Editing a minibinder against a Paraburkholderia helix-turn-helix protein

The surface this binder covers is a mostly hydrophobic patch of helices and loops, with polar side chains along its rim. It belongs to a helix-turn-helix protein from Paraburkholderia, and the sequence here may be just one domain of it. All structures and outcomes below come from computation, and none from measurement.

Target sequence: MRDVNETIGARIRRLRKEKNMTLSSVGARIRMHTSYVGQVERNEHEPGLMMAAELSKLFGVSLDYIAGLTDREQNPYVKRSSA

Starting binder, 94 residues: SREEADAAYLLLLRVVLQFVRNDFRDIRQMWARGVDPAEVKDYSRRVIASIRAVVRDVVPPAAKTPRFRRDLRRYRRAVRRAFRQHERDQAAAS

Predicted complex (target, then binder):
Amino acid sequence: MRDVNETIGARIRRLRKEKNMTLSSVGARIRMHTSYVGQVERNEHEPGLMMAAELSKLFGVSLDYIAGLTDREQNPYVKRSSA
Amino acid sequence: SREEADAAYLLLLRVVLQFVRNDFRDIRQMWARGVDPAEVKDYSRRVIASIRAVVRDVVPPAAKTPRFRRDLRRYRRAVRRAFRQHERDQAAAS
Repeated sequence: MRDVNETIGARIRRLRKEKNMTLSSVGARIRMHTSYVGQVERNEHEPGLMMAAELSKLFGVSLDYIAGLTDREQNPYVKRSSA
Repeated sequence: SREEADAAYLLLLRVVLQFVRNDFRDIRQMWARGVDPAEVKDYSRRVIASIRAVVRDVVPPAAKTPRFRRDLRRYRRAVRRAFRQHERDQAAAS
């Protein structure tokens, strides 16, 4: 999708909802406070490297996709361990 | 190809720099809020570990040129220096 209006937070929220996960369960999985995850999804806070890397692993998408630098969910230059 | 590896390197470098700056912001905000120093230290250690994990697991071998490795060493040292300076500042304030 090439919607230039999709923010990093909106992207993370969409990915979370596709996995049918709550904010609390994402926070538990990536070891971050639920409120921090909520702030990021609402675009009140940009994620740091630790959160972005953990979300990349959790959602099975590339780090640069999480960063909003590409519309491709998979990085063709990186092999990924299955979860 | 070499050109694809260079583009991947530059993209990944920008992603790392953007996110590391956000981690420093978060740590500064934890300090400003008076978060327990032990918790700030633990968070800082997790940030450094995440940098290592991203390089190990996400950066493709073709992008790990001598320049990439040199720049990564510089960034990791700078990150560690910043965290150690914070620890010294906290100890001096107590």

The binder docks with its first two helices. Helix 1 runs across the target's Pro47, Gly48, Leu49, Ala52 and Ala67, while helix 2 covers the target's Met32, Met50 and Leu63. Every edit is to the binder, and each mutant is made from and compared with the incumbent, the best design up to that point.

1. P60I is predicted to strengthen binding greatly. Pro60, in binder helix 2, rests against the target's Tyr77, whereas Ile60 finds no lasting partner. Elsewhere, binder Val16 comes to lie against the target's Leu49. Since the new side chain adds no contact, the benefit may be indirect: removing a proline could let the backbone settle differently. This mutant becomes the incumbent.

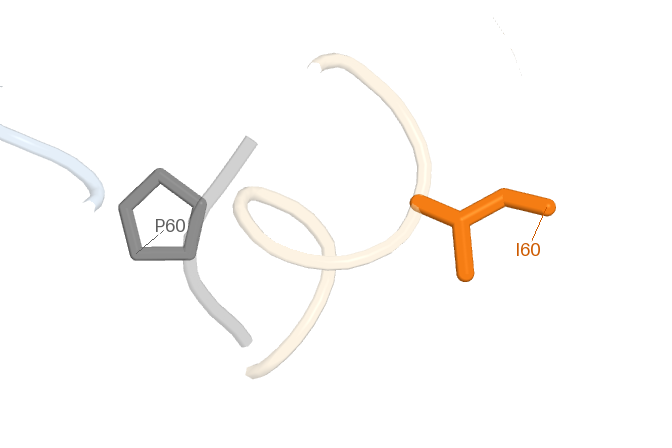
P60I, with the old binder laid onto the new pose and no target residue near enough to draw; close-ups show old side chains in gray, new ones in orange and target residues in blue. In every panel, a dashed line is a polar contact in that particular model; the discussion ignores those that don't recur across predictions.

2. A5L/V47Y is predicted to destabilize the complex severely. Before the edits, Ala5 in helix 1 grazes the target's Tyr77, and Val47 in helix 2 sits against the target's Met50. The mutant cannot be placed on the target reliably, so there are no new contacts to read. Both side chains grow, making crowding plausible, but either could be responsible. Both edits are dropped.

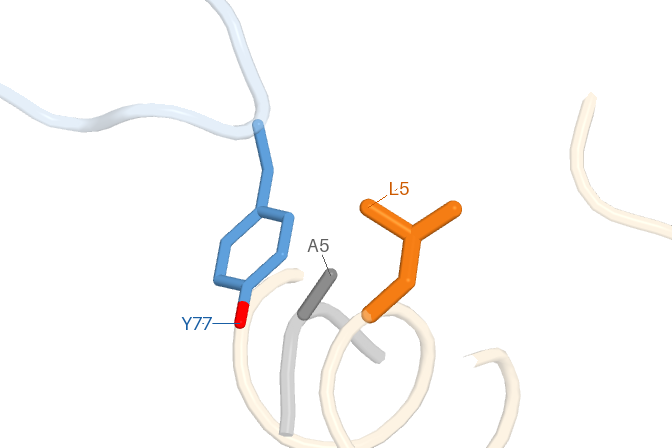
A5L near the target's Tyr77.

3. With I60Y/A62L, the binder is predicted to bind about as well as the incumbent. Neither helix 2 position holds a consistent target contact, before or after. Tolerance of tyrosine at 60 fits the idea that the earlier gain comes from losing proline. The incumbent stays.

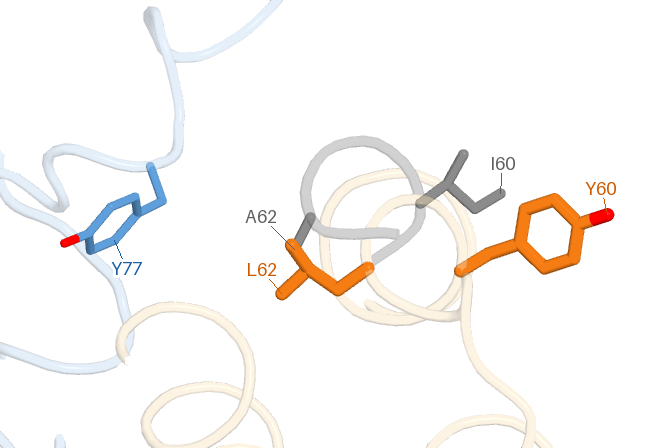
A62L and I60Y, shown with the target's Tyr77.

4. S50T leaves predicted binding essentially unchanged. Binder Ser50, in helix 2, touches the target's Met50, and threonine, with its extra methyl group, reaches the target's Leu49 as well. Neighbouring binder Ile51 loses its own contact with Leu49, so the two changes may cancel. The edit is not kept here.

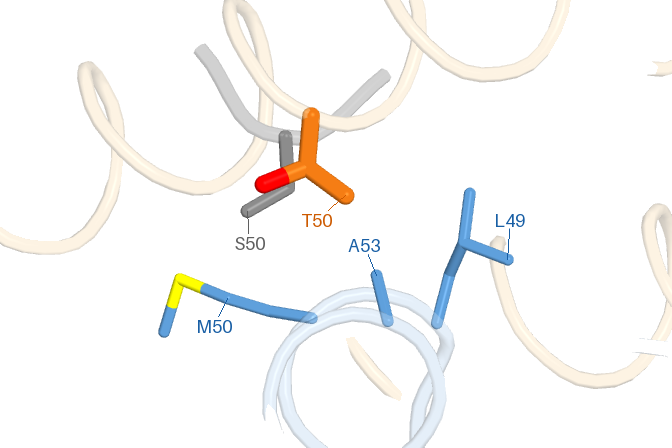
S50T beside the target's Leu49, Met50 and Ala53.

5. F19M/D89E makes no real difference to the predicted stability of the complex. Phe19, in helix 1, nestles among the target's Pro47, Gly48, Leu49, Ala52 and Ala67 and makes a backbone-to-backbone hydrogen bond with Leu49. Methionine keeps all of this except Pro47, suggesting that a long, flexible hydrophobe can stand in for the ring. Position 89, in helix 3, has no regular contact as either acid. Neither edit is retained.

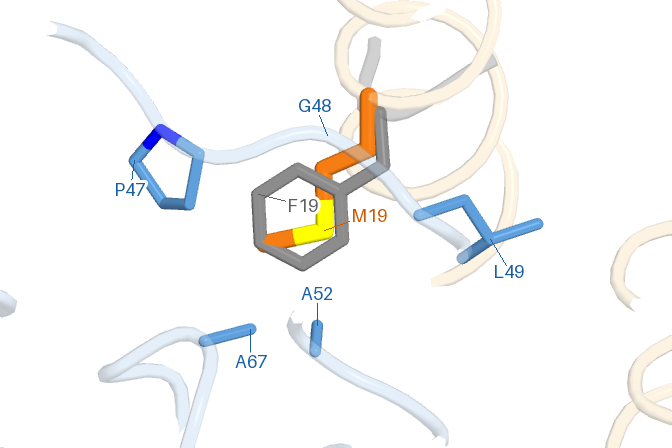
F19M among the target's Pro47, Gly48, Leu49, Ala52 and Ala67.

6. F19T is predicted to bind much worse. Threonine keeps the backbone hydrogen bond and still touches the target's Gly48 and Leu49, but it falls short of Pro47, Ala52 and Ala67. Binder Asn22 also loses its hydrogen bond to the target's Glu46, and binder Tyr43 parts from the target's Met32. New contacts earlier in helix 1 do not compensate. A short, polar side chain probably leaves this hydrophobic pocket underfilled, and Phe19 stays.

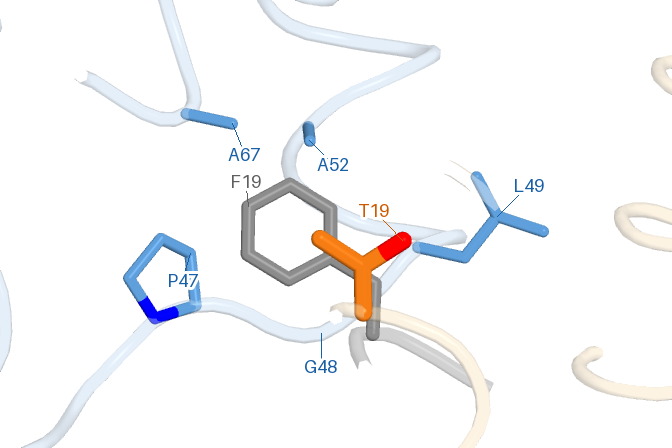
F19T with the target's Pro47, Gly48, Leu49, Ala52 and Ala67.

7. Y43L/A62D is predicted to weaken binding sharply. Tyr43, in helix 2, spans the target's Met32 and Met50, while leucine reaches only Met50. Binder Val47 also comes away from Met50, although binder Glu4 and Ala8 pick up the target's Tyr77. Position 62 remains out of contact. Thinner coverage of the methionines could explain the loss, but an effect of the new Asp62 charge cannot be excluded. The pair is discarded.

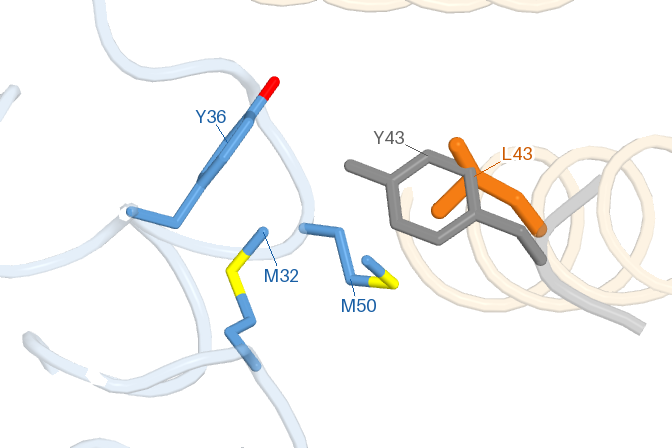
Y43L beside the target's Met32, Tyr36 and Met50.

8. F19M on its own is predicted to bind about as well as the incumbent. Methionine again gives up the target's Pro47 while holding Gly48, Leu49, Ala52, Ala67 and the backbone hydrogen bond. The bond from binder Asn22 to the target's Glu46 disappears at no evident cost, so that loss alone is unlikely to explain F19T. Phe19 is retained.

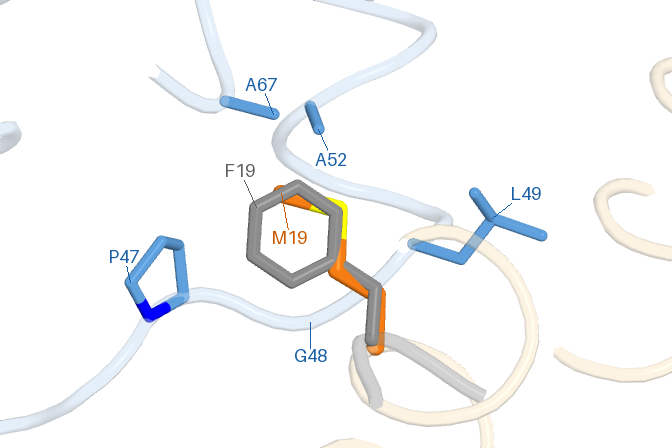
F19M alone, with the target's Pro47, Gly48, Leu49, Ala52 and Ala67.

9. L11A is predicted to stabilize the complex. Position 11, in helix 1, touches the target's Leu69 as either leucine or alanine. Farther along that helix, binder Arg25 gains hydrogen bonds to the target's His45 and the backbone of Glu46. The smaller, helix-friendly side chain may let helix 1 seat more comfortably. This mutant is the new incumbent.

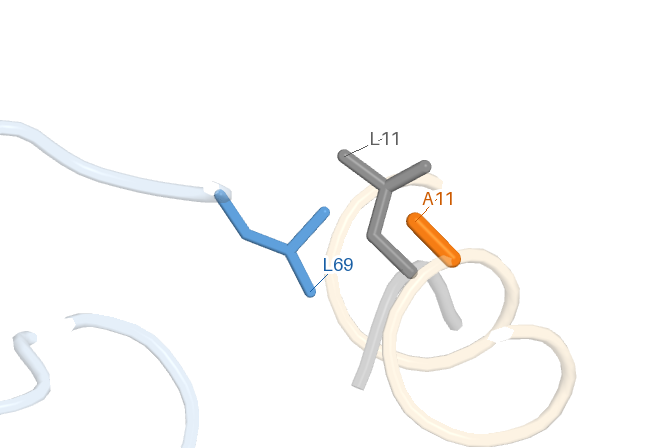
L11A next to the target's Leu69.

10. F19I is predicted to destabilize the complex markedly. Isoleucine retains the target's Gly48 and Leu49 but loses Pro47, Ala52, Ala67 and the backbone hydrogen bond. Hydrophobicity alone is apparently not enough. Like threonine, isoleucine branches close to the backbone and lacks the reach of phenylalanine or methionine. The edit is rejected.

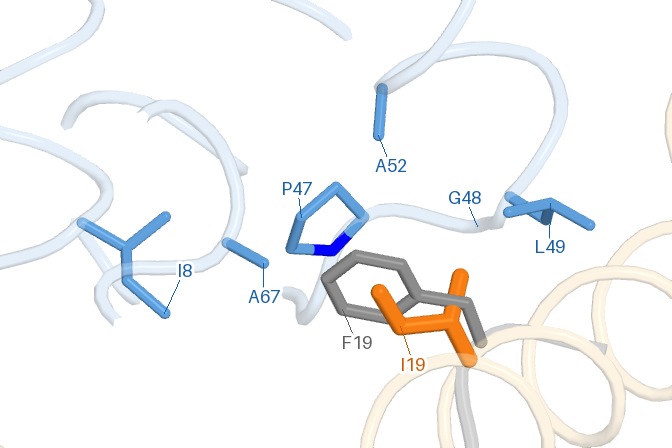
F19I with the target's Ile8, Pro47, Gly48, Leu49, Ala52 and Ala67.

11. D23N is predicted to weaken binding. Asp23, in helix 1, lies against the target's Gly48 and hydrogen-bonds to the backbone of Leu49 and Met50. Asparagine does the same, so the contacts alone do not explain the drop. Those target residues begin a helix, however, where exposed backbone NH groups generally favor a negative charge, and a neutral amide is probably a poorer cap. Asp23 stays.

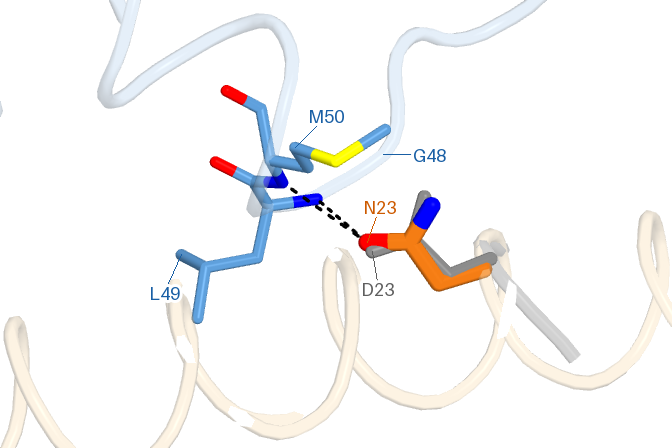
D23N at the target's Gly48, Leu49 and Met50.

12. S50T/V55T is predicted to bind better. Binder Thr50 again adds the target's Leu49 to its contact with Met50, while position 55, also in helix 2, has no persistent contact as valine or threonine. Binder Val20 leaves Leu49, and binder Asp26 loses a hydrogen bond to the target's Tyr36. S50T alone was neutral, but that was before L11A, and V55T has no separate test, so the credit belongs to the pair. Both edits enter the incumbent.

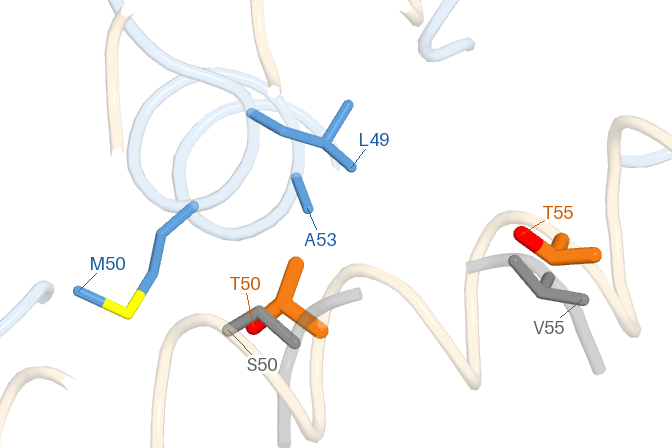
S50T and V55T, shown with the target's Leu49, Met50 and Ala53.

13. D26N has little effect on predicted binding. Asp26, in helix 1, hydrogen-bonds to the target's His45, and asparagine bonds to the target's Tyr36 instead. Binder Asp23 gains contact with the target's Leu49, while binder Tyr43 lets go of the target's Met32. Trading one polar partner for another at the rim seems an even exchange, and the incumbent stands.

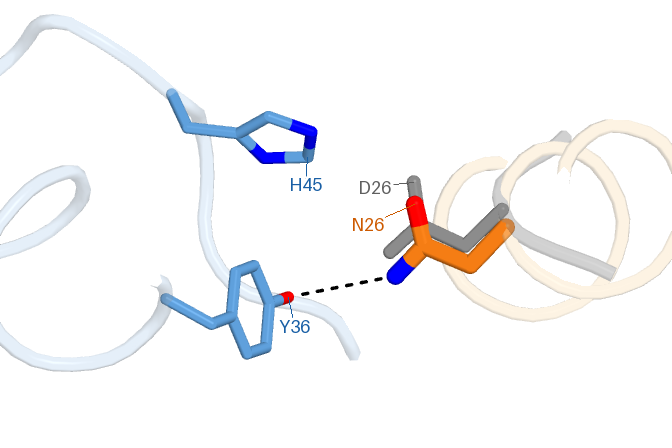
D26N near the target's Tyr36 and His45.

14. F19Y is predicted to neither stabilize nor destabilize the complex appreciably. In this incumbent, Phe19 also reaches the target's Ile8. Tyrosine loses that contact but keeps the rest of the pocket, including Ala52 and Ala67, along with the backbone hydrogen bond. The ring apparently does the same job with a hydroxyl attached. The edit is not adopted.

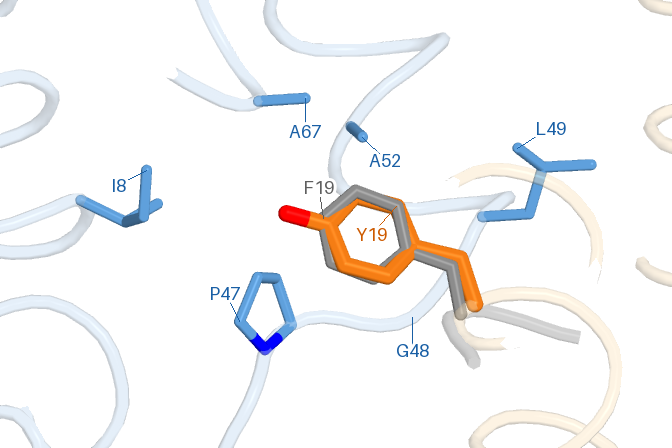
F19Y among the target's Ile8, Pro47, Gly48, Leu49, Ala52 and Ala67.

15. F19Y/D26T also comes out level with the incumbent in predicted binding. Tyr19 fills the pocket much as before, now touching the target's Glu46 and again missing Ile8. Thr26 gives up the hydrogen bond to the target's His45 and finds no replacement. Since F19Y alone is neutral, that bond looks dispensable. Neither edit goes forward.

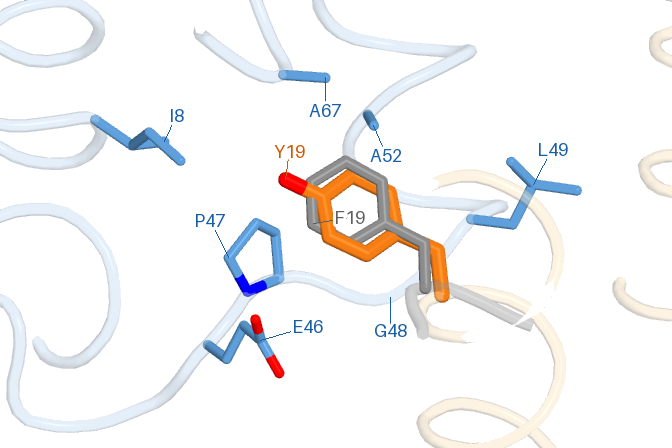
F19Y with the target's Ile8, Glu46, Pro47, Gly48, Leu49, Ala52 and Ala67.

16. D23E/P61L is predicted to bind far worse. Glu23 keeps the charge and the hydrogen bonds to the backbone of the target's Leu49 and Met50, and it now leans on Leu49 as well as Gly48. In helix 2, Leu61 reaches the target's Tyr77, which Pro61 does not, and binder Leu12 shifts from the target's Leu69 to Asp64. The longer acid may cap the target helix awkwardly, or losing this proline may reshape the binder, but the two effects cannot be separated. Both edits are dropped.

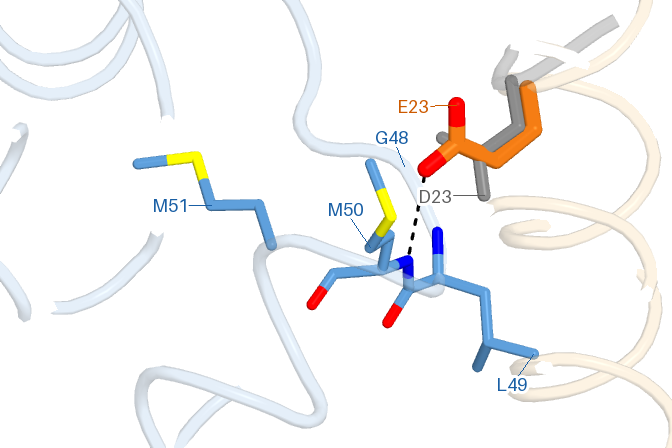
D23E beside the target's Gly48, Leu49, Met50 and Met51.

17. D26K leaves predicted binding about where it is. Lysine gives up the hydrogen bond to the target's His45 and lies against the target's Tyr36. As with the other edits at 26, binder Tyr43 loses the target's Met32 without apparent penalty. Even a charge reversal is tolerated, suggesting that this rim position contributes little. The incumbent keeps Asp26.

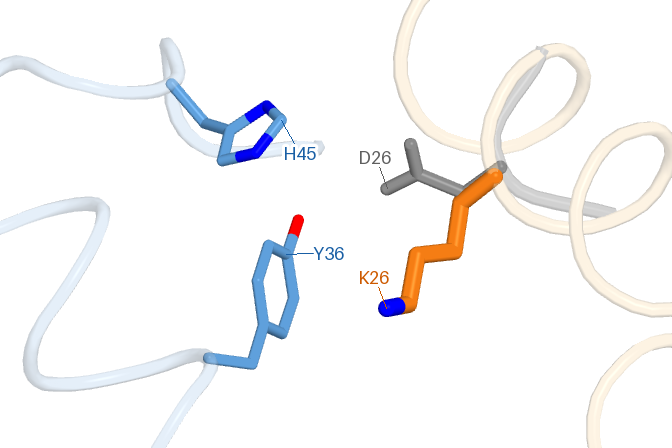
D26K near the target's Tyr36 and His45.

18. For V16A/I51T, the predicted stability of the complex hardly moves. Val16 in helix 1 and Ile51 in helix 2 both press against the target's Leu49. Ala16 only brushes it, but Thr51 stays in contact and binder Val20 moves in. The side chains around Leu49 seem able to cover for one another. The pair is not kept.

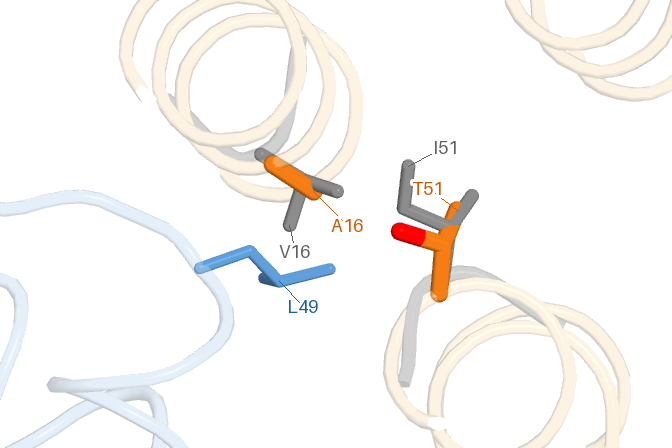
I51T and V16A around the target's Leu49.

19. V58A is predicted to weaken binding greatly. Val58, in helix 2, only skims the target's Leu63, and alanine loses even that. Meanwhile, binder Val20 and Asp23 gain contact with the target's Leu49, and binder Asp26 bonds to the target's Tyr36. These changes do not account for so large a drop, and the valine may instead support the binder's own fold. Val58 stays.

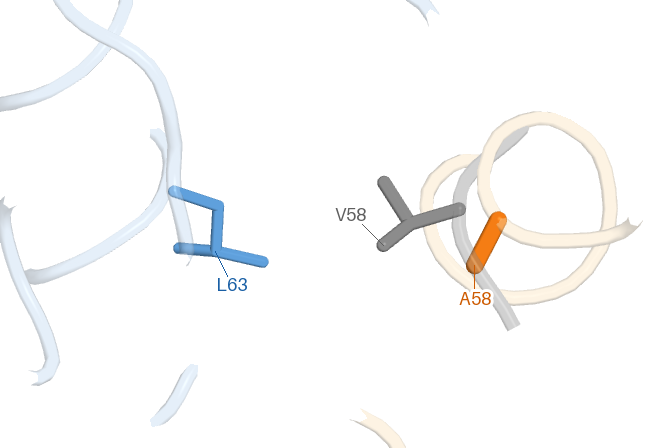
V58A near the target's Leu63.

The best design overall is mutant 12, which carries L11A/S50T/V55T/P60I. It is predicted to bind far better than the starting design, and its interface is modelled with confidence.

Final sequence: SREEADAAYLALLRVVLQFVRNDFRDIRQMWARGVDPAEVKDYSRRVIATIRAVTRDVVIPAAKTPRFRRDLRRYRRAVRRAFRQHERDQAAAS

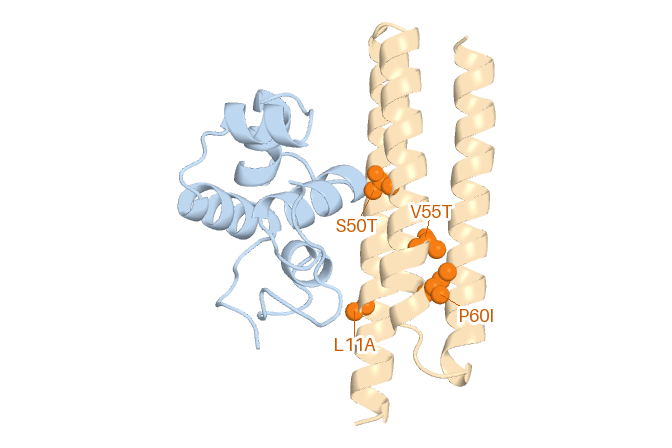
The final complex, with the target in pale blue, the binder in pale orange and the side chains that differ from the start as orange spheres.

The predictions favor a binder anchored around the target's Pro47 to Met50. Binder position 19 needs a hydrophobic side chain long enough to reach the target's Ala52 and Ala67: phenylalanine, tyrosine and methionine serve, while threonine and isoleucine are best avoided. At binder position 23, aspartate is favored for capping the target helix that begins at Leu49. Asparagine is predicted to weaken binding, and glutamate appears only in an unfavorable pair.

Around that anchor, the target's Leu49 and Met50 take nonpolar cover from binder Val16, Tyr43, Val47, Thr50, Ile51 and Val54, with some latitude at 16 and 51. Tyr43 and Val47 are safest left alone, as is Pro61, though each was changed only alongside another edit. Binder position 26 accepts varied polar or charged side chains.

The predictions also favor alanine over leucine at binder position 11, isoleucine or tyrosine over proline at 60, and threonines at 50 and 55 together. Avoid shrinking Val58 to alanine, since even a side chain that hardly meets the target can matter greatly to predicted binding.